# Nanobody variants against a Eubacterium phage tail assembly protein

The target is a phage tail assembly protein from Eubacterium.

Target sequence: MSKIIDITNKLAFEDNPRLKIKDTELEIDATAENMLKVMGLVSDRPTAKDVEELCKIIFTDDSKEKLSKMKLSFSDYQKVVMAAVELASGNDDADKNSGE

Starting nanobody, numbered sequentially rather than by an antibody scheme: QVQLVETGGGLVQPGGSLRLSCTASGFPFGSYAMRWVRQAPGKGLEWLSGISAYLDKTTYADSVKGRFTISRDNAKNTLYLQMNSLQPDDTAVYFCAAESIFQSFRRSLIRRFQYWGQGTQVTVSS

In silico complex, binder last:
Amino acid sequence: MSKIIDITNKLAFEDNPRLKIKDTELEIDATAENMLKVMGLVSDRPTAKDVEELCKIIFTDDSKEKLSKMKLSFSDYQKVVMAAVELASGNDDADKNSGE
Amino acid sequence: QVQLVETGGGLVQPGGSLRLSCTASGFPFGSYAMRWVRQAPGKGLEWLSGISAYLDKTTYADSVKGRFTISRDNAKNTLYLQMNSLQPDDTAVYFCAAESIFQSFRRSLIRRFQYWGQGTQVTVSS
């Protein structure tokens, strides 16, 4: 009786999500480790420091460099980071029918 | 103090249109997913439509798809519902509701709505 159970075909192995801004794509590093860190930082009133920390975790290194080169205003930077957090959650609030 | 105030309800003939507004105050509106829900006389709550916080992704219940359009203007802290081709069975009290991205991130069997409006009456009759 084997203690080895292969669960490969139970896993999706999905590619990382991406955000597009004009001709630039930003890749979200959606590993479980990173998502757990994101969950610890997300609130309904994120501070500027929270947004900066989220950016460091949520984007791949290449994407952080791309974002820096875009020289966004602070307002637009926050929008990009928070859009990435929503995308990474895998939860589309608009798709769920809570019915109750 | 948090407030959601619906306006734009009223009496309309079948086939008519109305636009509902929901004005928010007391919380960071742009960080919240927004929803429209209705309650017809003697019935339970029926979810109609939602719009996400940051991606502005929209969804609709099958009963209103193609007739209703949800939108938001974060600069005005206002949510909208454009309702076209109204029929008598659309008669209900219409509520807006809000849920933060934090609430959505780890949702389970718990209710998702954090804030509710008081509702606006829509009546569709000849």

All structures and binding outcomes here are computed predictions, with no measurements behind them.

## Y32T

Binder Y32, in CDR1, rests against target D44 and hydrogen-bonds to it. What Y32T does, basically, is reduce predicted binding. The variant has no reliable bound structure, perhaps because threonine is too short to reach D44. The starting design stays.

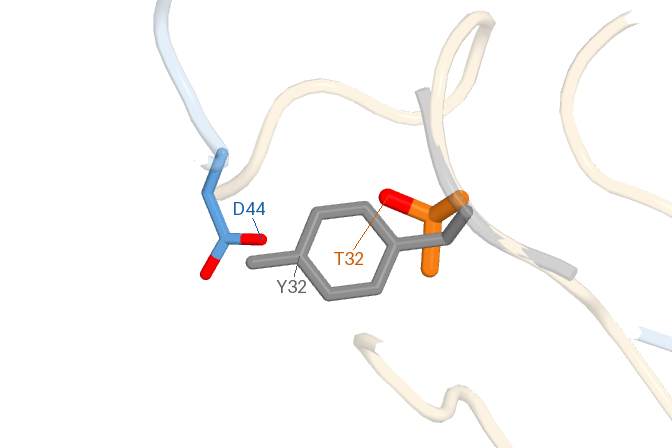
Y32T beside target D44, with the old side chain gray, the new one orange and target residues blue. Each close-up shows one of several predicted models, with close polar atoms joined by dashes; the text counts only contacts that most of the models share.

## K57S

Binder K57, in CDR2, forms a salt bridge with target D92. Introducing K57S is expected to leave binding intact. Serine only grazes D92, so the bridge appears dispensable in this design. The substitution is not kept.

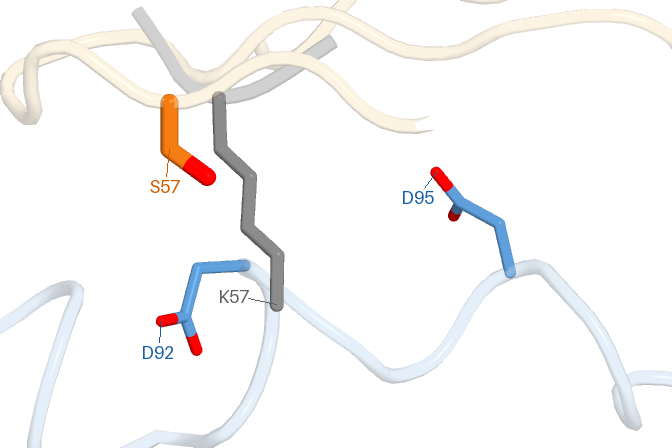
K57S with target D92 and D95.

## Y54L and R111Q

Binder Y54, in CDR2, lies against target helix residues M82, A83 and E86, and its backbone hydrogen-bonds to E86. Binder R111, in CDR3, brushes target E100. The prediction classifies this variant as affinity-reducing, and it is dropped. No dependable pose emerges. Losing the broad tyrosine ring is a plausible cause, though neither substitution is tested alone.

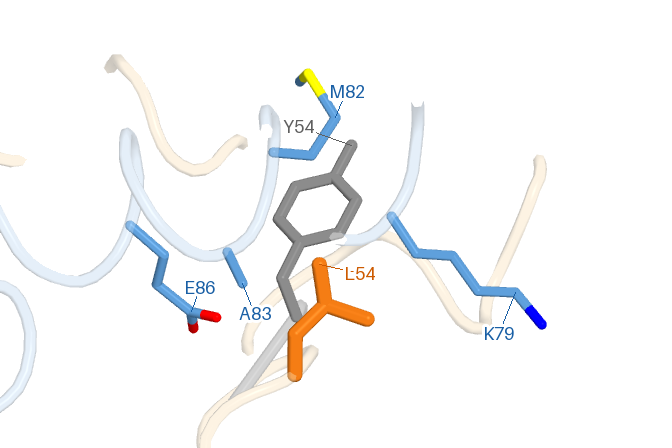
Y54L with target K79, M82, A83 and E86.

## F102L and F105M

In CDR3, binder F102 contacts target V42, while binder F105 covers target V38, M39 and S89. If both substitutions go ahead, the starting design is predicted to be outperformed.

L102 keeps V42, and M105 keeps M39 and S89. Elsewhere, binder R35 gains a salt bridge to target D95. More flexible hydrophobic side chains may fit this patch better than rings do. Both substitutions carry forward, their separate effects unknown.

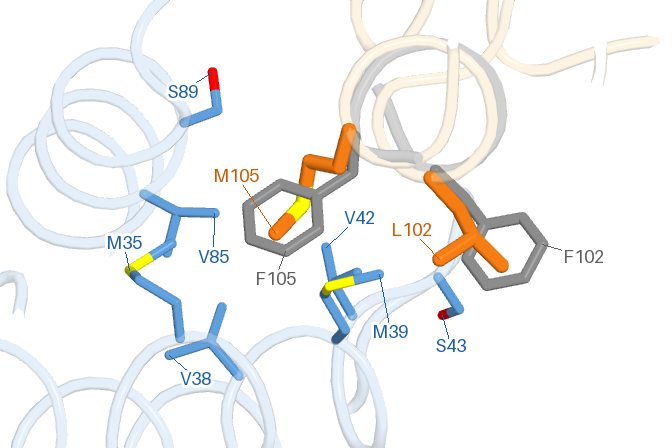
F102L and F105M with target residues including V38, M39, V42 and S89.

## K57R, R107L and L109G

Binder K57 now has no stable target contact. In CDR3, L109 has none either, and R107 skims target A94. Built from the best design so far, this variant is modelled as the stronger binder.

The pose shifts, and R57 forms a salt bridge with target D92. Binder R35, L55 and I101 gain contacts with target N91, D92 and V42, respectively. L107 and G109 make no lasting contact. Arginine's reach or a reshaped CDR3 could be responsible, and all three substitutions are kept.

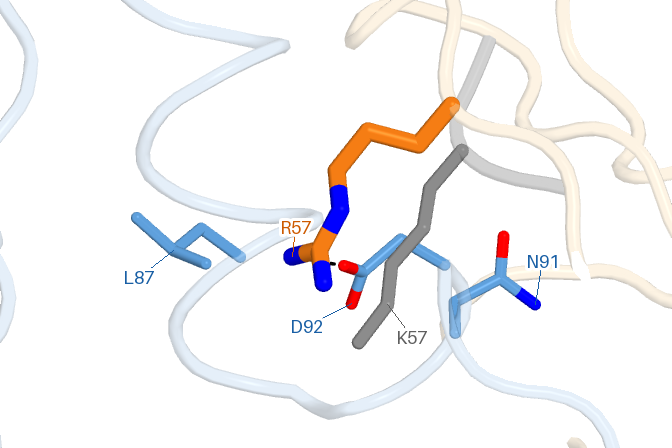
K57R with target L87, N91 and D92.

## A53K

Binder A53, in CDR2, hydrogen-bonds through its backbone to target E86. What A53K does is sharply reduce computed binding, so alanine stays. The backbone bond survives, but lysine gains no salt bridge, and binder S31 loses target D44. These contacts do not explain so large a drop.

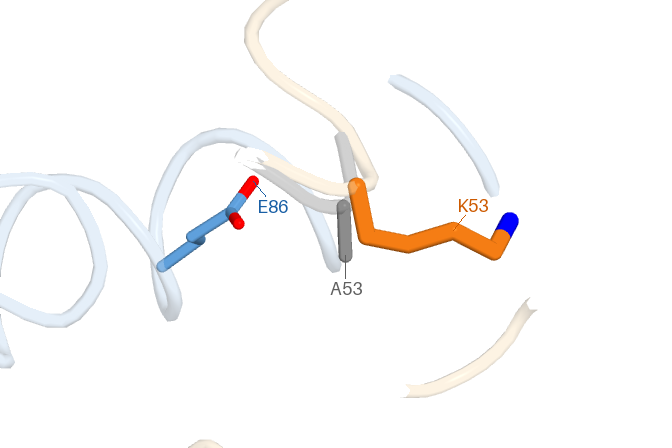
A53K beside target E86.

## R106L

Binder R106, in CDR3, makes only glancing contact with target M39. Introducing R106L leaves predicted binding about the same. Leucine is just as peripheral, which may be why its hydrophobicity adds nothing, and the pose shifts, trading contacts elsewhere. Arginine is retained.

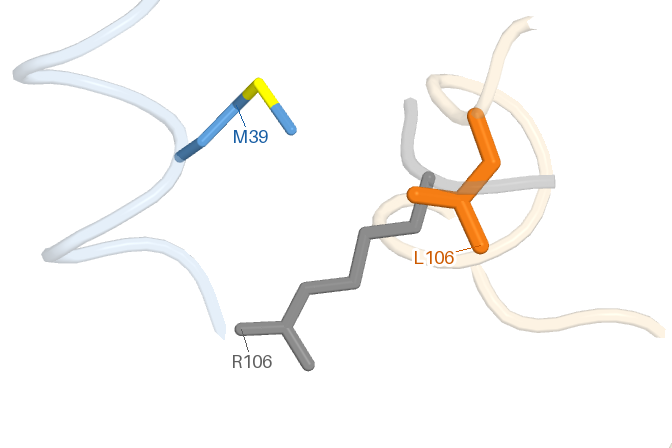
R106L beside target M39.

## S52L, Y54E and S104D

Binder S52 touches target D92, binder Y54 covers target M82, A83 and E86, and binder S104 hydrogen-bonds to target N91. The computed classification is strongly affinity-reducing, and the variant is discarded. It has no trustworthy pose. New negative charges near acidic E86 and D92 may be repelled, although the lost ring or the bulkier residue 52 could also matter.

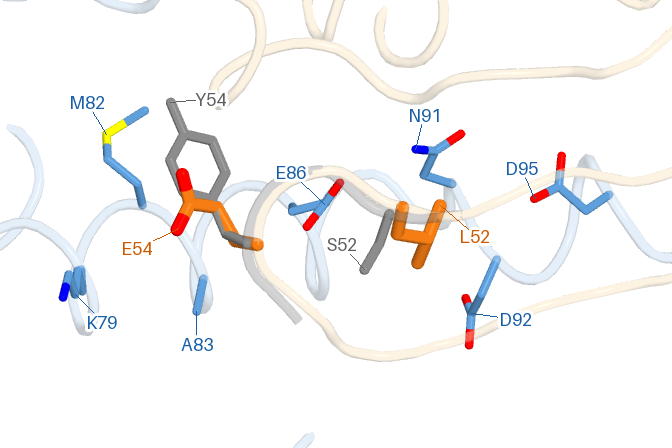
Y54E and S52L with target residues including M82, A83, E86 and D92.

## I101V

Binder I101, in CDR3, sits among target V42, V85, E86 and N91. If I101V goes ahead, the best design so far is expected to remain the better binder. Valine only brushes V42, the pose moves, and binder R35 and S104 lose their hydrogen bonds to N91. Isoleucine's extra carbon apparently helps span this site, and I101 stays.

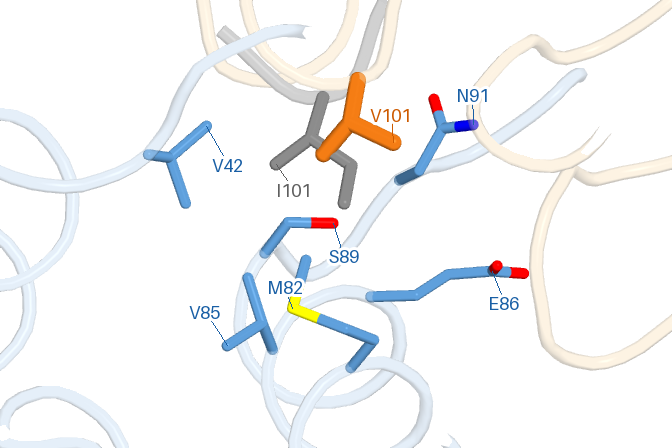
I101V with target residues including V42, V85, E86 and N91.

## R35K and L102I

Binder R35, in CDR1, hydrogen-bonds to the backbone of target N91, and binder L102 contacts target M39 and V42. This variant is predicted to be neither stronger nor weaker than the best design so far. In a shifted pose, K35 bonds to the backbone of target D93, and I102 meets target S43. Gains and losses seem to cancel, and neither substitution is kept.

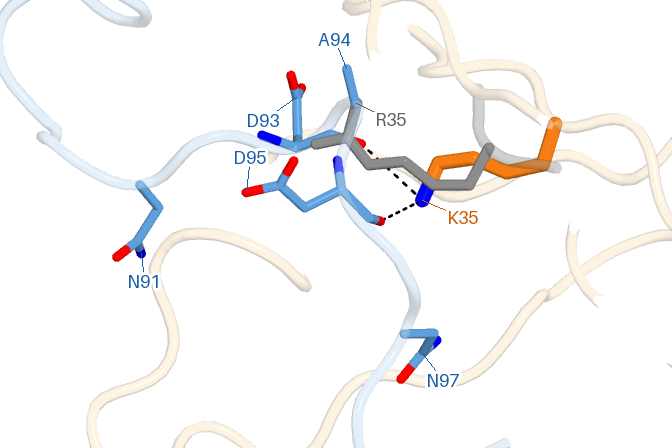
R35K with target N91, D93, A94, D95 and N97.

## I110L

Binder I110, in CDR3, has no persistent target contact. What I110L does is boost predicted binding. Leucine settles against target E100, suggesting that moving the side chain's branch point lets it reach the end of the target chain. I110L carries forward.

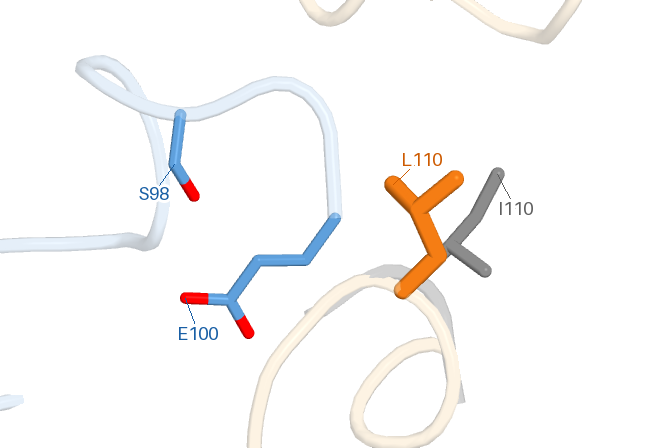
I110L with target S98 and E100.

## S52H, Y54I and R112L

Binder S52 grazes target E86 and D92, and binder Y54 covers target M82, A83 and E86. In CDR3, R112 leans on target A94. Introducing all three substitutions is expected to lower binding greatly, and none is kept. No reliable pose is found. As before, this accompanies the loss of Y54, which points to its ring without isolating it.

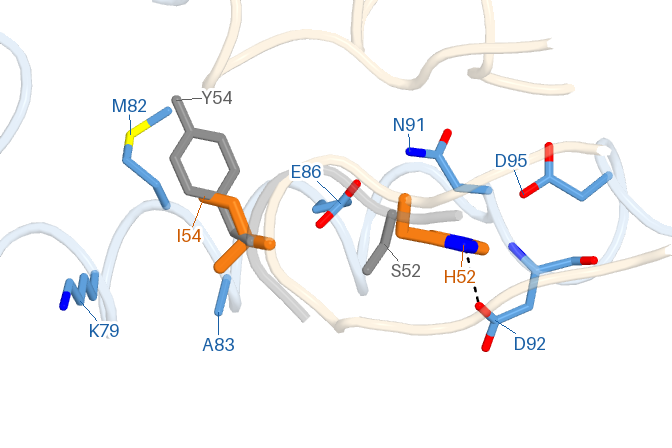
Y54I and S52H with target residues including M82, A83, E86 and D92.

## L102V

Binder L102 lies against target M39 and V42. The prediction classes L102V as strongly affinity-reducing. Valine touches target V42 and S43 but misses M39, and binder R57 loses its salt bridge to target D92. Isoleucine also missed M39 yet was tolerated alongside R35K, so reduced hydrophobic bulk may matter more than that particular contact. Leucine stays.

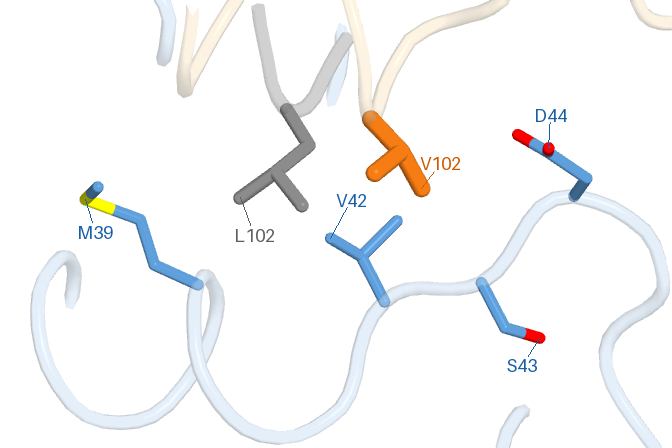
L102V with target M39, V42, S43 and D44.

## S52H

Binder S52, in CDR2, lightly touches target E86 and D92. If S52H goes ahead alone, the best design so far is matched in predicted binding. Histidine rests on E86 and hydrogen-bonds to D92, but other binder contacts with target N91 and D92 disappear, perhaps offsetting the gain. S52H alone therefore does not explain the drop seen with Y54I and R112L. Serine is retained.

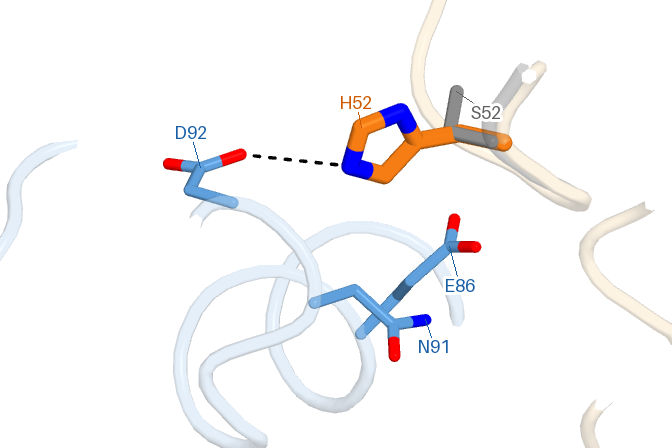
S52H with target E86, N91 and D92.

## R112S

Binder R112 rests against target A94. Built from the best design so far, the R112S variant is computed to be the stronger binder, and it carries forward.

Serine only skims target K96, but the pose shifts. Binder R35 gains a salt bridge to target D93, and framework W47 contacts D93 and makes a backbone hydrogen bond to target N97. Contacts with target N91 and D92 are given up, including the bridge from binder R57. The smaller side chain may let this target loop settle differently.

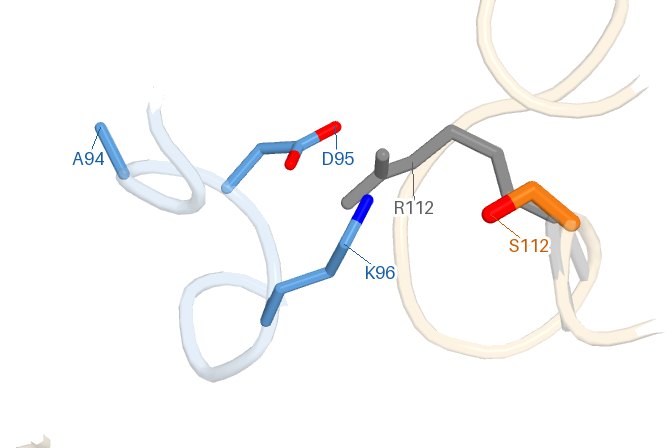
R112S with target A94, D95 and K96.

## R35N, T59R and G109Y

Target D93 forms a salt bridge with binder R35 and a hydrogen bond with binder T59, while the backbone of binder G109 bonds to target D95. What these substitutions do together is greatly reduce modelled binding, and none is kept.

The pose moves, N35 and Y109 have no stable contacts, and R59 merely grazes target D92. Binder W47 also loses its D93 contact and its bond to target N97. Disrupting the network around D93 is the likely cause, though no single substitution can be blamed.

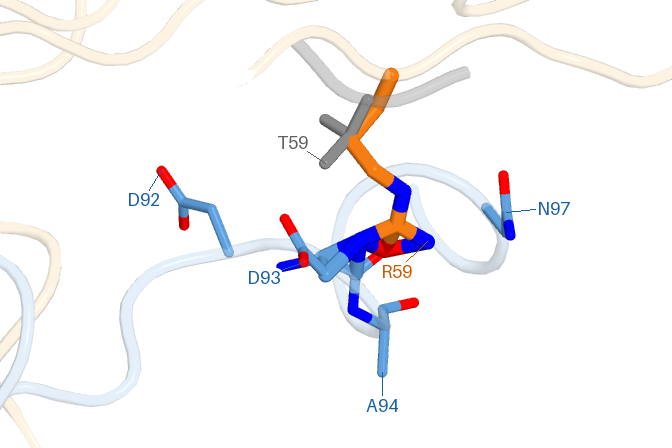
T59R with target D92, D93, A94 and N97.

## Y32H

Binder Y32 still lies against target D44 and hydrogen-bonds to it. Introducing Y32H is predicted to lower binding, so tyrosine stays. Histidine touches D44 without the hydrogen bond, and binder W47 and G109 lose contacts with the target loop. Together with Y32T, this suggests that D44 is best met by a hydroxyl held at tyrosine's length.

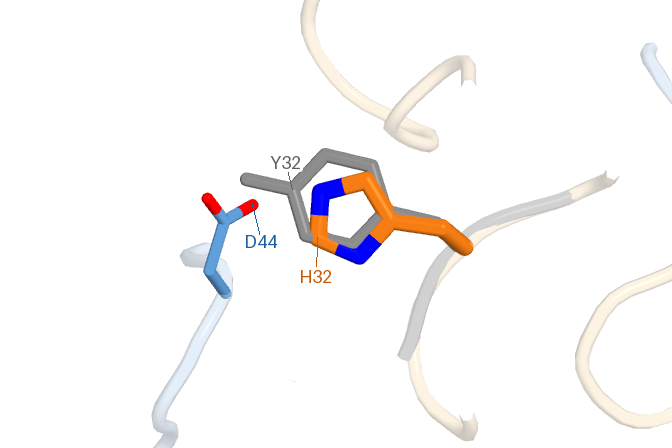
Y32H beside target D44.

## Overall best design

The best design carries K57R, F102L, F105M, R107L, L109G, I110L and R112S. It is predicted to bind far better than the start, with a confidently modelled interface.

Final sequence: QVQLVETGGGLVQPGGSLRLSCTASGFPFGSYAMRWVRQAPGKGLEWLSGISAYLDRTTYADSVKGRFTISRDNAKNTLYLQMNSLQPDDTAVYFCAAESILQSMRLSGLRSFQYWGQGTQVTVSS

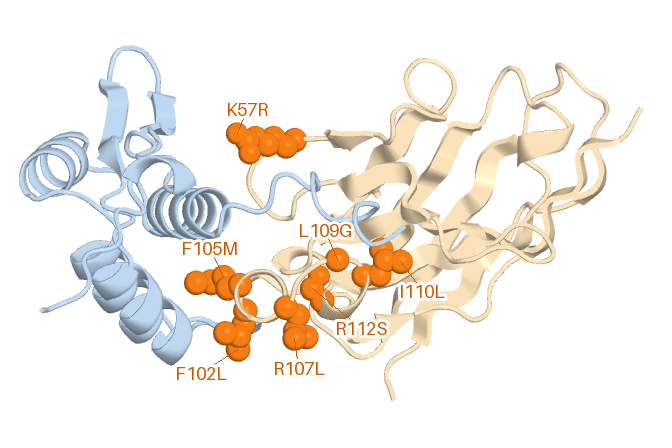
The final complex, with the target pale blue, the binder pale orange and side chains that differ from the start as orange spheres.

## What this target wants from a binder

The predictions favor hydrophobic CDR3 side chains against target M35, M39, V42 and V85: isoleucine at binder position 101, leucine at 102 and methionine at 105, the last two introduced as a pair. They also favor binder Y32 for hydrogen bonding to target D44. Binder Y54 and L55 cover the target helix from M82 to L87, while the backbone of binder residues 53 to 55 holds target E86.

The target's acidic loop is best met by positive R35 and polar T59 on the binder, both engaging target D93, with framework W47 alongside. Leucine at binder position 110 and a small serine at 112 improve predicted binding, while positions 52, 57 and 106 tolerate some change.

The predictions disfavor valine at binder position 101 or 102, threonine or histidine at 32, and lysine at 53. They also argue against combinations that remove the binder's Y54 ring or dismantle its contacts with target D93.